The target, an RNA-binding protein from Actinomycetota (possibly a single domain of it): MCEAVVFLNRGGELERIMDDVVELKPEGDKLLLVDVFGEQKLVSARISEVELMDHRVVLSETGEG

The starting antibody Fv: VH: EVQLVESGGSVVQPGRALRLSCAASGITSSDDGLYWVRQAPGKGLEWLGVIHLARGTTYYADSVKGRFTISRDNSKNTLYLQMNSLRIEDTAVYYCAKAPVIDPDSGEVDTVWGQGTTVTVSS VL: QSVLTQPRSVSGSPGQSVTISCTGTSSDVGYYNSVSWYQQHPGKAPKFMIYDVSKRPSGVPDRFSGSKSGNTASLIISGLQAEDEADYYCSSLGESYNRVFGGGTQLTVL

Predicted starting complex, target first:
Amino acid sequence: MCEAVVFLNRGGELERIMDDVVELKPEGDKLLLVDVFGEQKLVSARISEVELMDHRVVLSETGEG
Amino acid sequence: EVQLVESGGSVVQPGRALRLSCAASGITSSDDGLYWVRQAPGKGLEWLGVIHLARGTTYYADSVKGRFTISRDNSKNTLYLQMNSLRIEDTAVYYCAKAPVIDPDSGEVDTVWGQGTTVTVSS
Amino acid sequence: QSVLTQPRSVSGSPGQSVTISCTGTSSDVGYYNSVSWYQQHPGKAPKFMIYDVSKRPSGVPDRFSGSKSGNTASLIISGLQAEDEADYYCSSLGESYNRVFGGGTQLTVL
Repeated sequence: MCEAVVFLNRGGELERIMDDVVELKPEGDKLLLVDVFGEQKLVSARISEVELMDHRVVLSETGEG
Repeated sequence: EVQLVESGGSVVQPGRALRLSCAASGITSSDDGLYWVRQAPGKGLEWLGVIHLARGTTYYADSVKGRFTISRDNSKNTLYLQMNSLRIEDTAVYYCAKAPVIDPDSGEVDTVWGQGTTVTVSS
Repeated sequence: QSVLTQPRSVSGSPGQSVTISCTGTSSDVGYYNSVSWYQQHPGKAPKFMIYDVSKRPSGVPDRFSGSKSGNTASLIISGLQAEDEADYYCSSLGESYNRVFGGGTQLTVL
């Protein structure tokens, strides 16, 4: 199992936003998440944690300003 | 701007092979995930597999793993579905599609499907 | 179960609401947030109507909505219009690199 689950931290609350993520890469001011099926999400966030052994990534909102 | 056009569908006998093509135009460096989906007559959609354009990685549905192969030509303009050991159950309209790119902030969803090409497997 | 269960057909009159159900298991619809709905008119490719259970792409009318409870997702279409007559498919992530689809529901607007 090589894919990750990605969570978004909104003021201390974690939301599971994408499963089976195989790529996470910068795209302008956003992050592009890509799952096994090629579905992509473009999120306004930065990486705050990567837990490799648990296949888990936590993002934090970058706020819109 | 992305356009996908499938071709190569035909009538074939069980046990034979067939290669479908998907001509792609307008693909940019930010596009990833091109996949094949099929729809048997009177039935639902079935996802078959994907190629990730940046890395060339492929994934397949269990139902076709080992029999079907997704590949891309050197020009990167054509996606192929190689179908081996065809069965009557493989009779369907085959679509190629660009996986959705979702922007939750704007609500924009960028997705493209081809028109489909028909494969009939019968004796 | 490798196919999500949908009713074969539903019907409604213009202006009414209909609900299309999509039942899977705790290993797909019951587990994943990646649950989608597609609309397909005859001879056309499917159109993406709902993603992540309940979210609408831009350009999809707000009379289309989605929800999920347990292992069952629902597409609700309110204020039915003639152009809503189509086939509707649900889809969910599943185990082992699968995306599973429902068998489809034919919506008739009478």

Numbering runs sequentially along each chain; binder residues carry VH or VL, and residues without a prefix belong to the target. The site centred on the stretch from V34 to S44, including the loop residues V36 and F37 and the strand from G38 to V43. Around it lay E3, E15 to D20, E23, K25 and K30. At the start, CDR-H3 ran along the strand, CDR-H2 and CDR-L3 met the loop, and CDR-L1 reached R16 and D19. All structures and outcomes here were computed, with no binding measurements behind them.

Judged against the starting design, VH G33E with VL N98V diminished predicted binding. VH G33, in CDR-H1, had only grazed G38 and Q40. The glutamate packed against V34, G38 and Q40 but brought its negative charge close to E23, a repulsion that may have outweighed the packing. Nearby, VH D31 gained a salt bridge with K25 while approaching the like-charged E27. VL 98, in CDR-L3, brushed F37 with either side chain. The effects of the mutations could not be separated, and both were dropped.

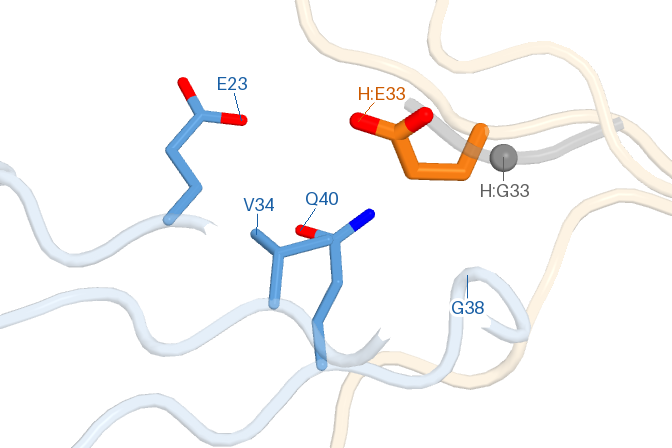
VH G33E beside E23, V34, G38 and Q40, with the old side chain in gray, the new one in orange and target residues in blue. Only one of the repeated predictions is pictured each time, with dashes for its possible hydrogen bonds; the text follows the consensus of the predictions, so the two can differ.

When VL Y97R was tried, the starting design remained the better predicted binder. This CDR-L3 tyrosine had hydrogen-bonded to E3 and packed against E3 and V36. Arginine kept the V36 contact and formed a salt bridge with E3, while VL K55 gained one with E15. The added charge pairing apparently did not make up for the fit of the aromatic ring.

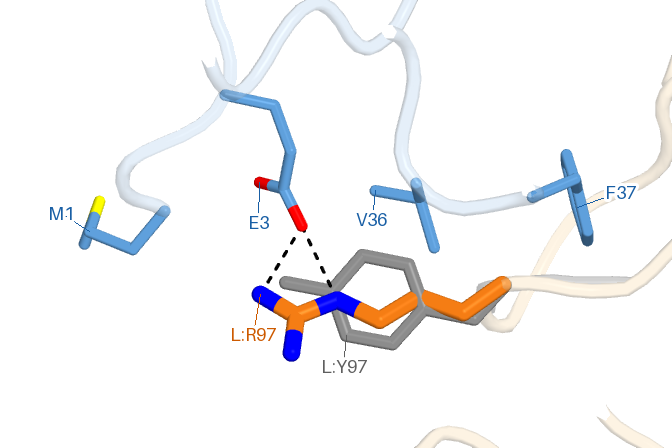
VL Y97R with target residues M1, E3, V36 and F37.

VH V101L together with VL R99T was expected to weaken the complex greatly. VH V101, in CDR-H3, had rested against Q40, while VL R99, in CDR-L3, lay against F37 and formed a salt bridge with E39. The variant could not be placed reliably on the target, so its contacts were unknown. Threonine lacks arginine's reach and charge, and leucine may have crowded the strand; either could have contributed.

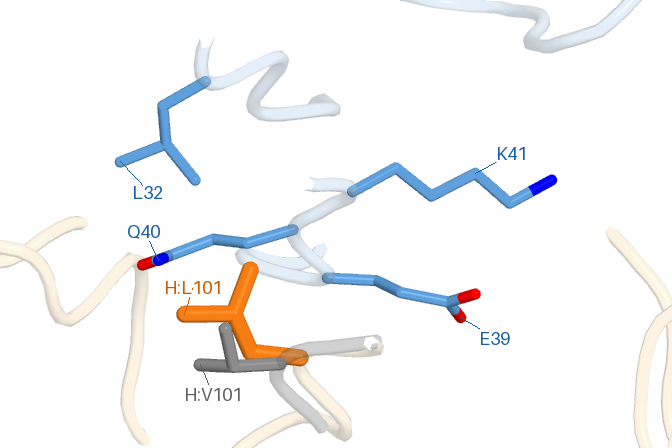
VH V101L laid onto the earlier design's pose, near L32, E39, Q40 and K41.

Compared with the current lead, still the starting design, VH Y59N sharply reduced predicted binding. The CDR-H2 tyrosine had packed against V36, and with asparagine no dependable binding arrangement emerged. A short, polar amide was probably a poor cover for this hydrophobic part of the target.

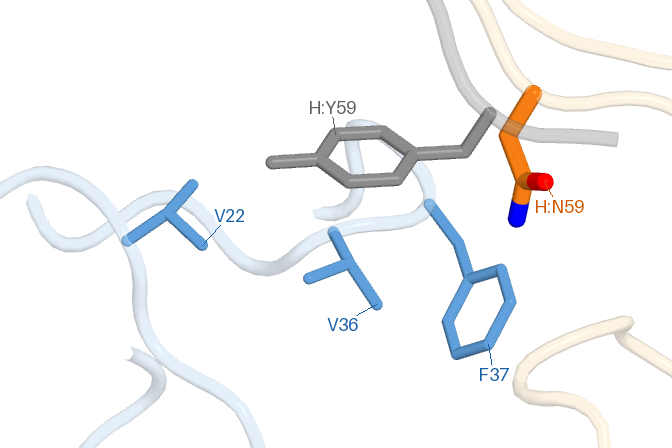
VH Y59N with V22, V36 and F37 of the target.

Making VL R99A left the current lead by far the better binder in the prediction. Alanine could offer neither the charge that had paired with E39 nor the long side chain that had lain against F37, and the modelled complex became uncertain. This single mutation showed that the arginine mattered, and suggested that its loss could have been enough to explain the earlier result with VL R99T.

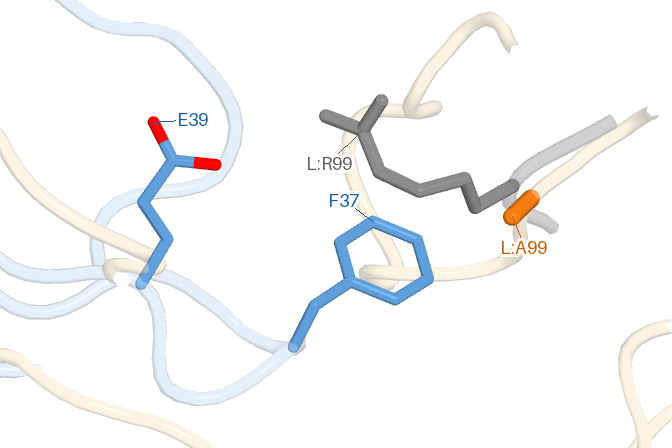
VL R99A superimposed on the earlier design's pose, beside F37 and E39.

The pairing of VH D103E and VL Y31F was predicted to leave the complex much weaker. VH D103, in CDR-H3, had formed a salt bridge with K30, and VL Y31, in CDR-L1, had made a backbone hydrogen bond to R16. Both mutations were conservative, lengthening an acid and removing a hydroxyl, and in principle both contacts could have survived. Yet the variant had no trustworthy pose, and the old contacts did not explain why.

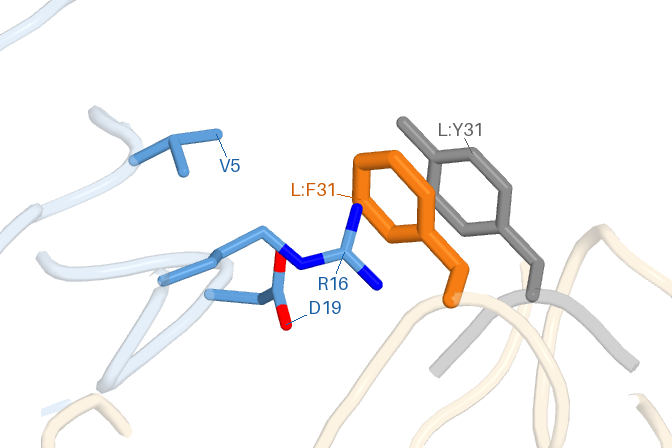
VL Y31F laid onto the earlier design's pose, with V5, R16 and D19.

Set against the current lead, VH Y59I improved predicted binding. Isoleucine packed against V36 as tyrosine had. Taken with the asparagine result, this suggested that the position needed hydrophobic surface but no aromatic ring. Elsewhere, VH D31 gained a salt bridge with K25 and a backbone hydrogen bond to Q40, and replaced VH D32 as the acid close to E23. VL R99 lost its packing against F37 but still paired with E39. VH Y59I was carried forward.

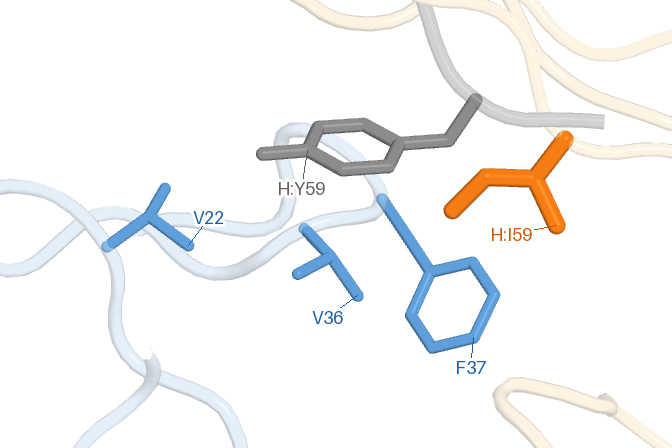
VH Y59I with V22, V36 and F37 of the target.

With VH H52N in place, the variant roughly matched the current lead as a predicted binder. In that lead, the CDR-H2 histidine packed against V34, whereas asparagine only skimmed G38. The ring's contact therefore seemed to contribute little, and the lead stayed as it was.

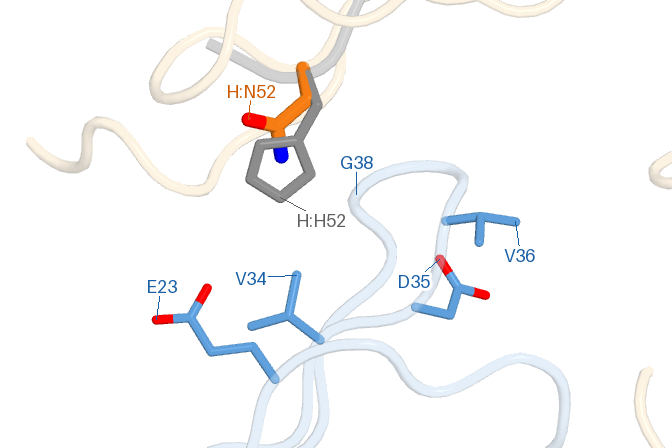
VH H52N near E23, V34, D35, V36 and G38.

VL N33L combined with VL N98Q was expected to strengthen the complex. In CDR-L1, VL N33 had hydrogen-bonded to the backbone of R16; leucine instead packed against I17 and made a backbone hydrogen bond to D19. VL 98 remained in only glancing contact with F37, and VH D105 lost its salt bridge with K30. The hydrophobic contact with I17 was the likelier source of the gain, although neither mutation was tested alone. Both entered the current lead.

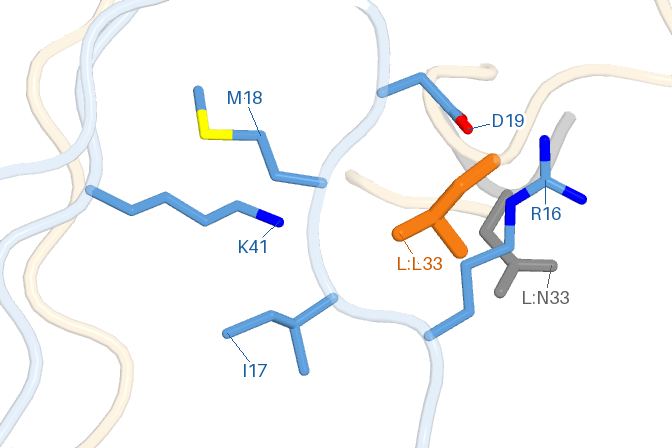
VL N33L alongside R16, I17, M18, D19 and K41.

Relative to that new lead, VH R55Y with VL L33V greatly diminished modelled binding. VH R55, in CDR-H2, had formed a salt bridge with E23, which tyrosine could not reproduce. Valine, shorter than leucine and branched nearer the backbone, may have fallen short of I17 or disturbed the bond to D19. With no reliable structure for the complex, the loss could not be assigned to either mutation.

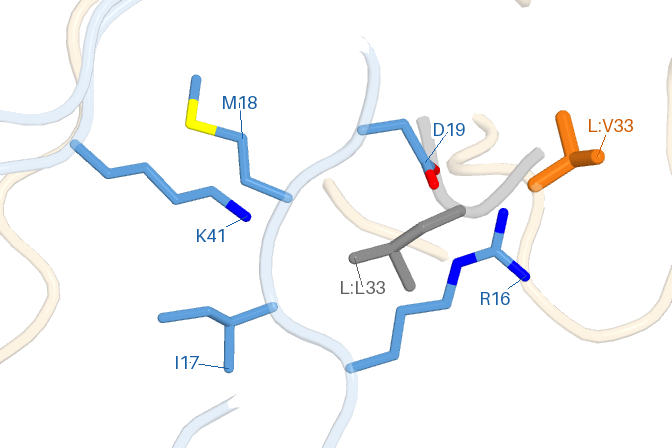
VL L33V overlaid on the earlier design's pose, alongside R16, I17, M18, D19 and K41.

Introducing VL V29I produced a predicted binder about equal to the current lead. Neither side chain at this CDR-L1 position made a lasting contact with the target. The loop apparently accommodated the extra carbon without benefit, and the mutation was not kept.

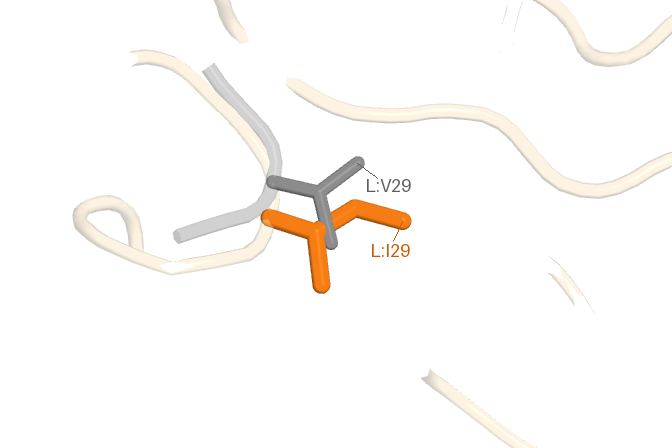
VL V29I, with no target residue close enough to be drawn.

VH R55K together with VH I102P was predicted to weaken the complex severely. VH I102 had joined CDR-H3 to the target strand through main-chain hydrogen bonds with Q40 and L42, while packing against K41. Proline has no amide hydrogen and restricts the backbone, so it plausibly disrupted that pairing. Lysine kept the charge at VH 55 but might have met E23 less well. The variant's placement was too uncertain to check either idea.

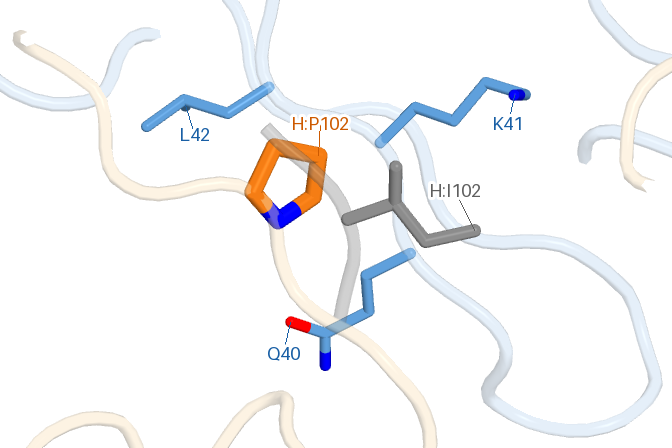
VH I102P with target residues Q40, K41 and L42.

Judged against the current lead, VH H52N with VH P104I conferred better predicted binding. VH P104, in CDR-H3, had made only faint contact with K41, L42 and V43. Isoleucine packed against I17, K41 and V43 and added a main-chain hydrogen bond with L42. Next to it, VH D105 regained its salt bridge with K30, packed against V43 and hydrogen-bonded to the backbone of S44. VH 52 went from marginal contacts to none that persisted. Because VH H52N alone had been neutral in an earlier lead, the gain probably came from VH P104I, which supplied both a backbone amide hydrogen and a larger hydrophobic side chain. Both mutations were carried forward.

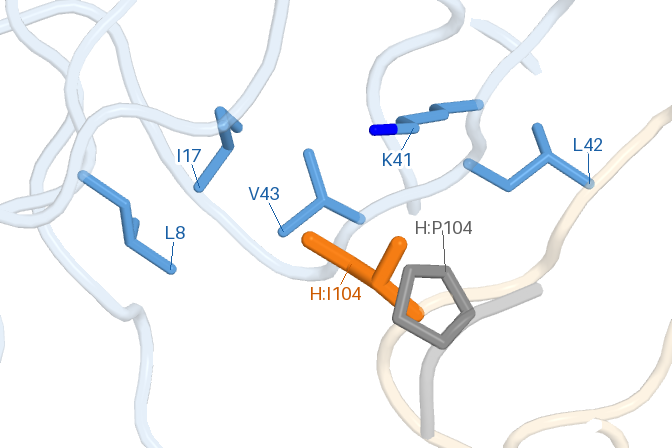
VH P104I among L8, I17, K41, L42 and V43.

When VH D32Y was added, predicted binding stayed about level with the current lead. The CDR-H1 aspartate had hydrogen-bonded to Q40, whereas tyrosine merely brushed G38 and Q40. That bond appeared dispensable, and the ring found no substantial packing in exchange. Aspartate was retained.

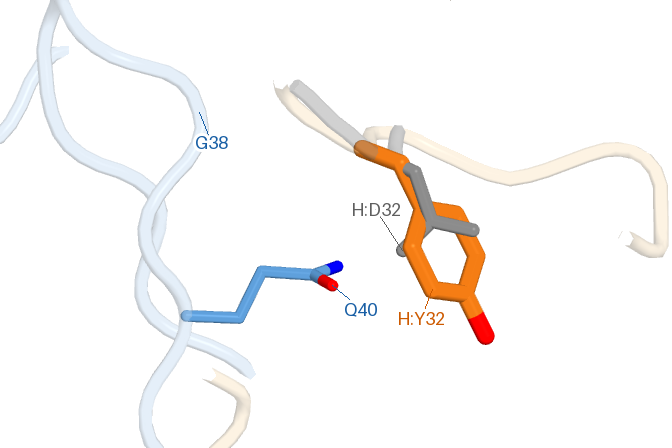
VH D32Y next to G38 and Q40.

VH A99V with VH I102E was expected to weaken the complex. Both lay in CDR-H3. Valine kept alanine's packing against E39 and also reached G38. Glutamate preserved the main-chain bonds to Q40 and L42 and the packing against K41, and added a salt bridge with that lysine. However, VL K55 now sat close to the like-charged K41. That repulsion, the cost of partly burying an acid, or crowding by valine might have offset the new contacts. Neither mutation was kept.

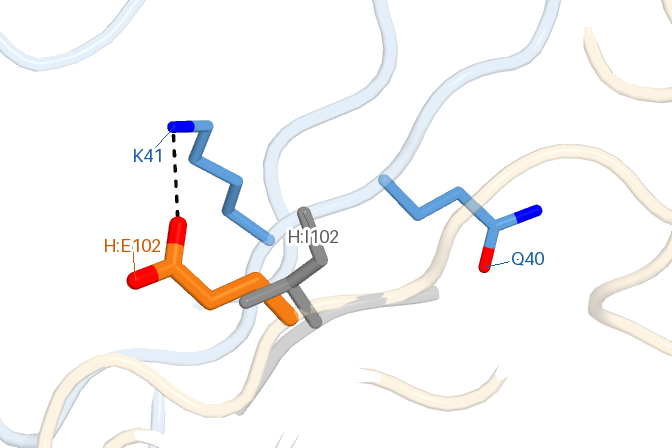
VH I102E next to Q40 and K41.

Compared with the current lead, VH D32N conferred essentially no change in predicted binding. Asparagine gave up the hydrogen bond to Q40 and only grazed G38 and Q40, while VH R55 gained packing against E23. As with tyrosine, the position seemed to need neither its charge nor that bond, and the lead was left unchanged.

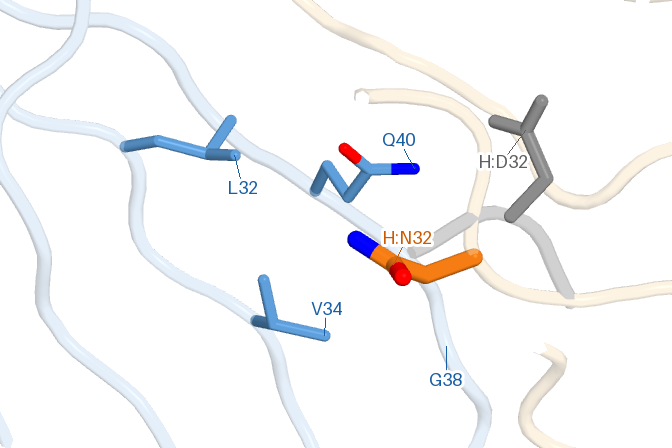
VH D32N near L32, V34, G38 and Q40.

The best design carried VH H52N, VH Y59I, VH P104I, VL N33L and VL N98Q, and was predicted to bind far better than the start: VH: EVQLVESGGSVVQPGRALRLSCAASGITSSDDGLYWVRQAPGKGLEWLGVINLARGTTIYADSVKGRFTISRDNSKNTLYLQMNSLRIEDTAVYYCAKAPVIDIDSGEVDTVWGQGTTVTVSS VL: QSVLTQPRSVSGSPGQSVTISCTGTSSDVGYYLSVSWYQQHPGKAPKFMIYDVSKRPSGVPDRFSGSKSGNTASLIISGLQAEDEADYYCSSLGESYQRVFGGGTQLTVL

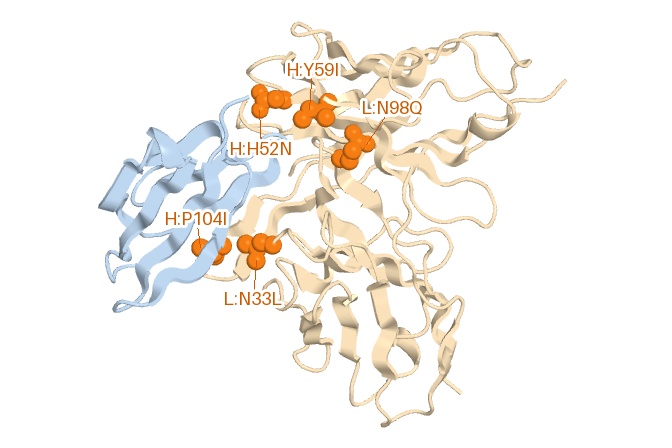
The whole final complex, with the target in pale blue, the binder in pale orange and side chains that differ from the start as orange spheres.

For this target, the predictions favored a CDR-H3 paired with the strand at Q40 and L42 through the backbones of VH P100, VH I102 and VH I104. They also favored aliphatic side chains against the hydrophobic patches: isoleucine at VH 59 against V36 and F37 and, on evidence from paired mutations, isoleucine at VH 104 against I17 and V43 and leucine at VL 33 against I17. VH W47, VH V50 and VL L93 completed the packing around F37 but were never varied. At VL 97, tyrosine was preferred to arginine.

Among the charged contacts, the case was clearest for keeping VL R99 opposite E39. The best design also paired VH R55 with E23, VH D103 and VH D105 with K30, VH D31 with K25, VL D52 with K41 and VL K55 with E15, though none of these was tested in isolation. VH 32, VH 52 and VL 29 tolerated the mutations tried singly, without gain.

The predictions argued against a small polar residue at VH 59 or a short, neutral one at VL 99. Less directly, they disfavored proline at VH 102 or VH 104, where the backbone bonded to the strand, and glutamate at VH 33 or VH 102. New salt bridges were no guarantee of progress: variants that replaced an aromatic or aliphatic contact residue with a charged one were predicted to bind less well even when the bridge formed.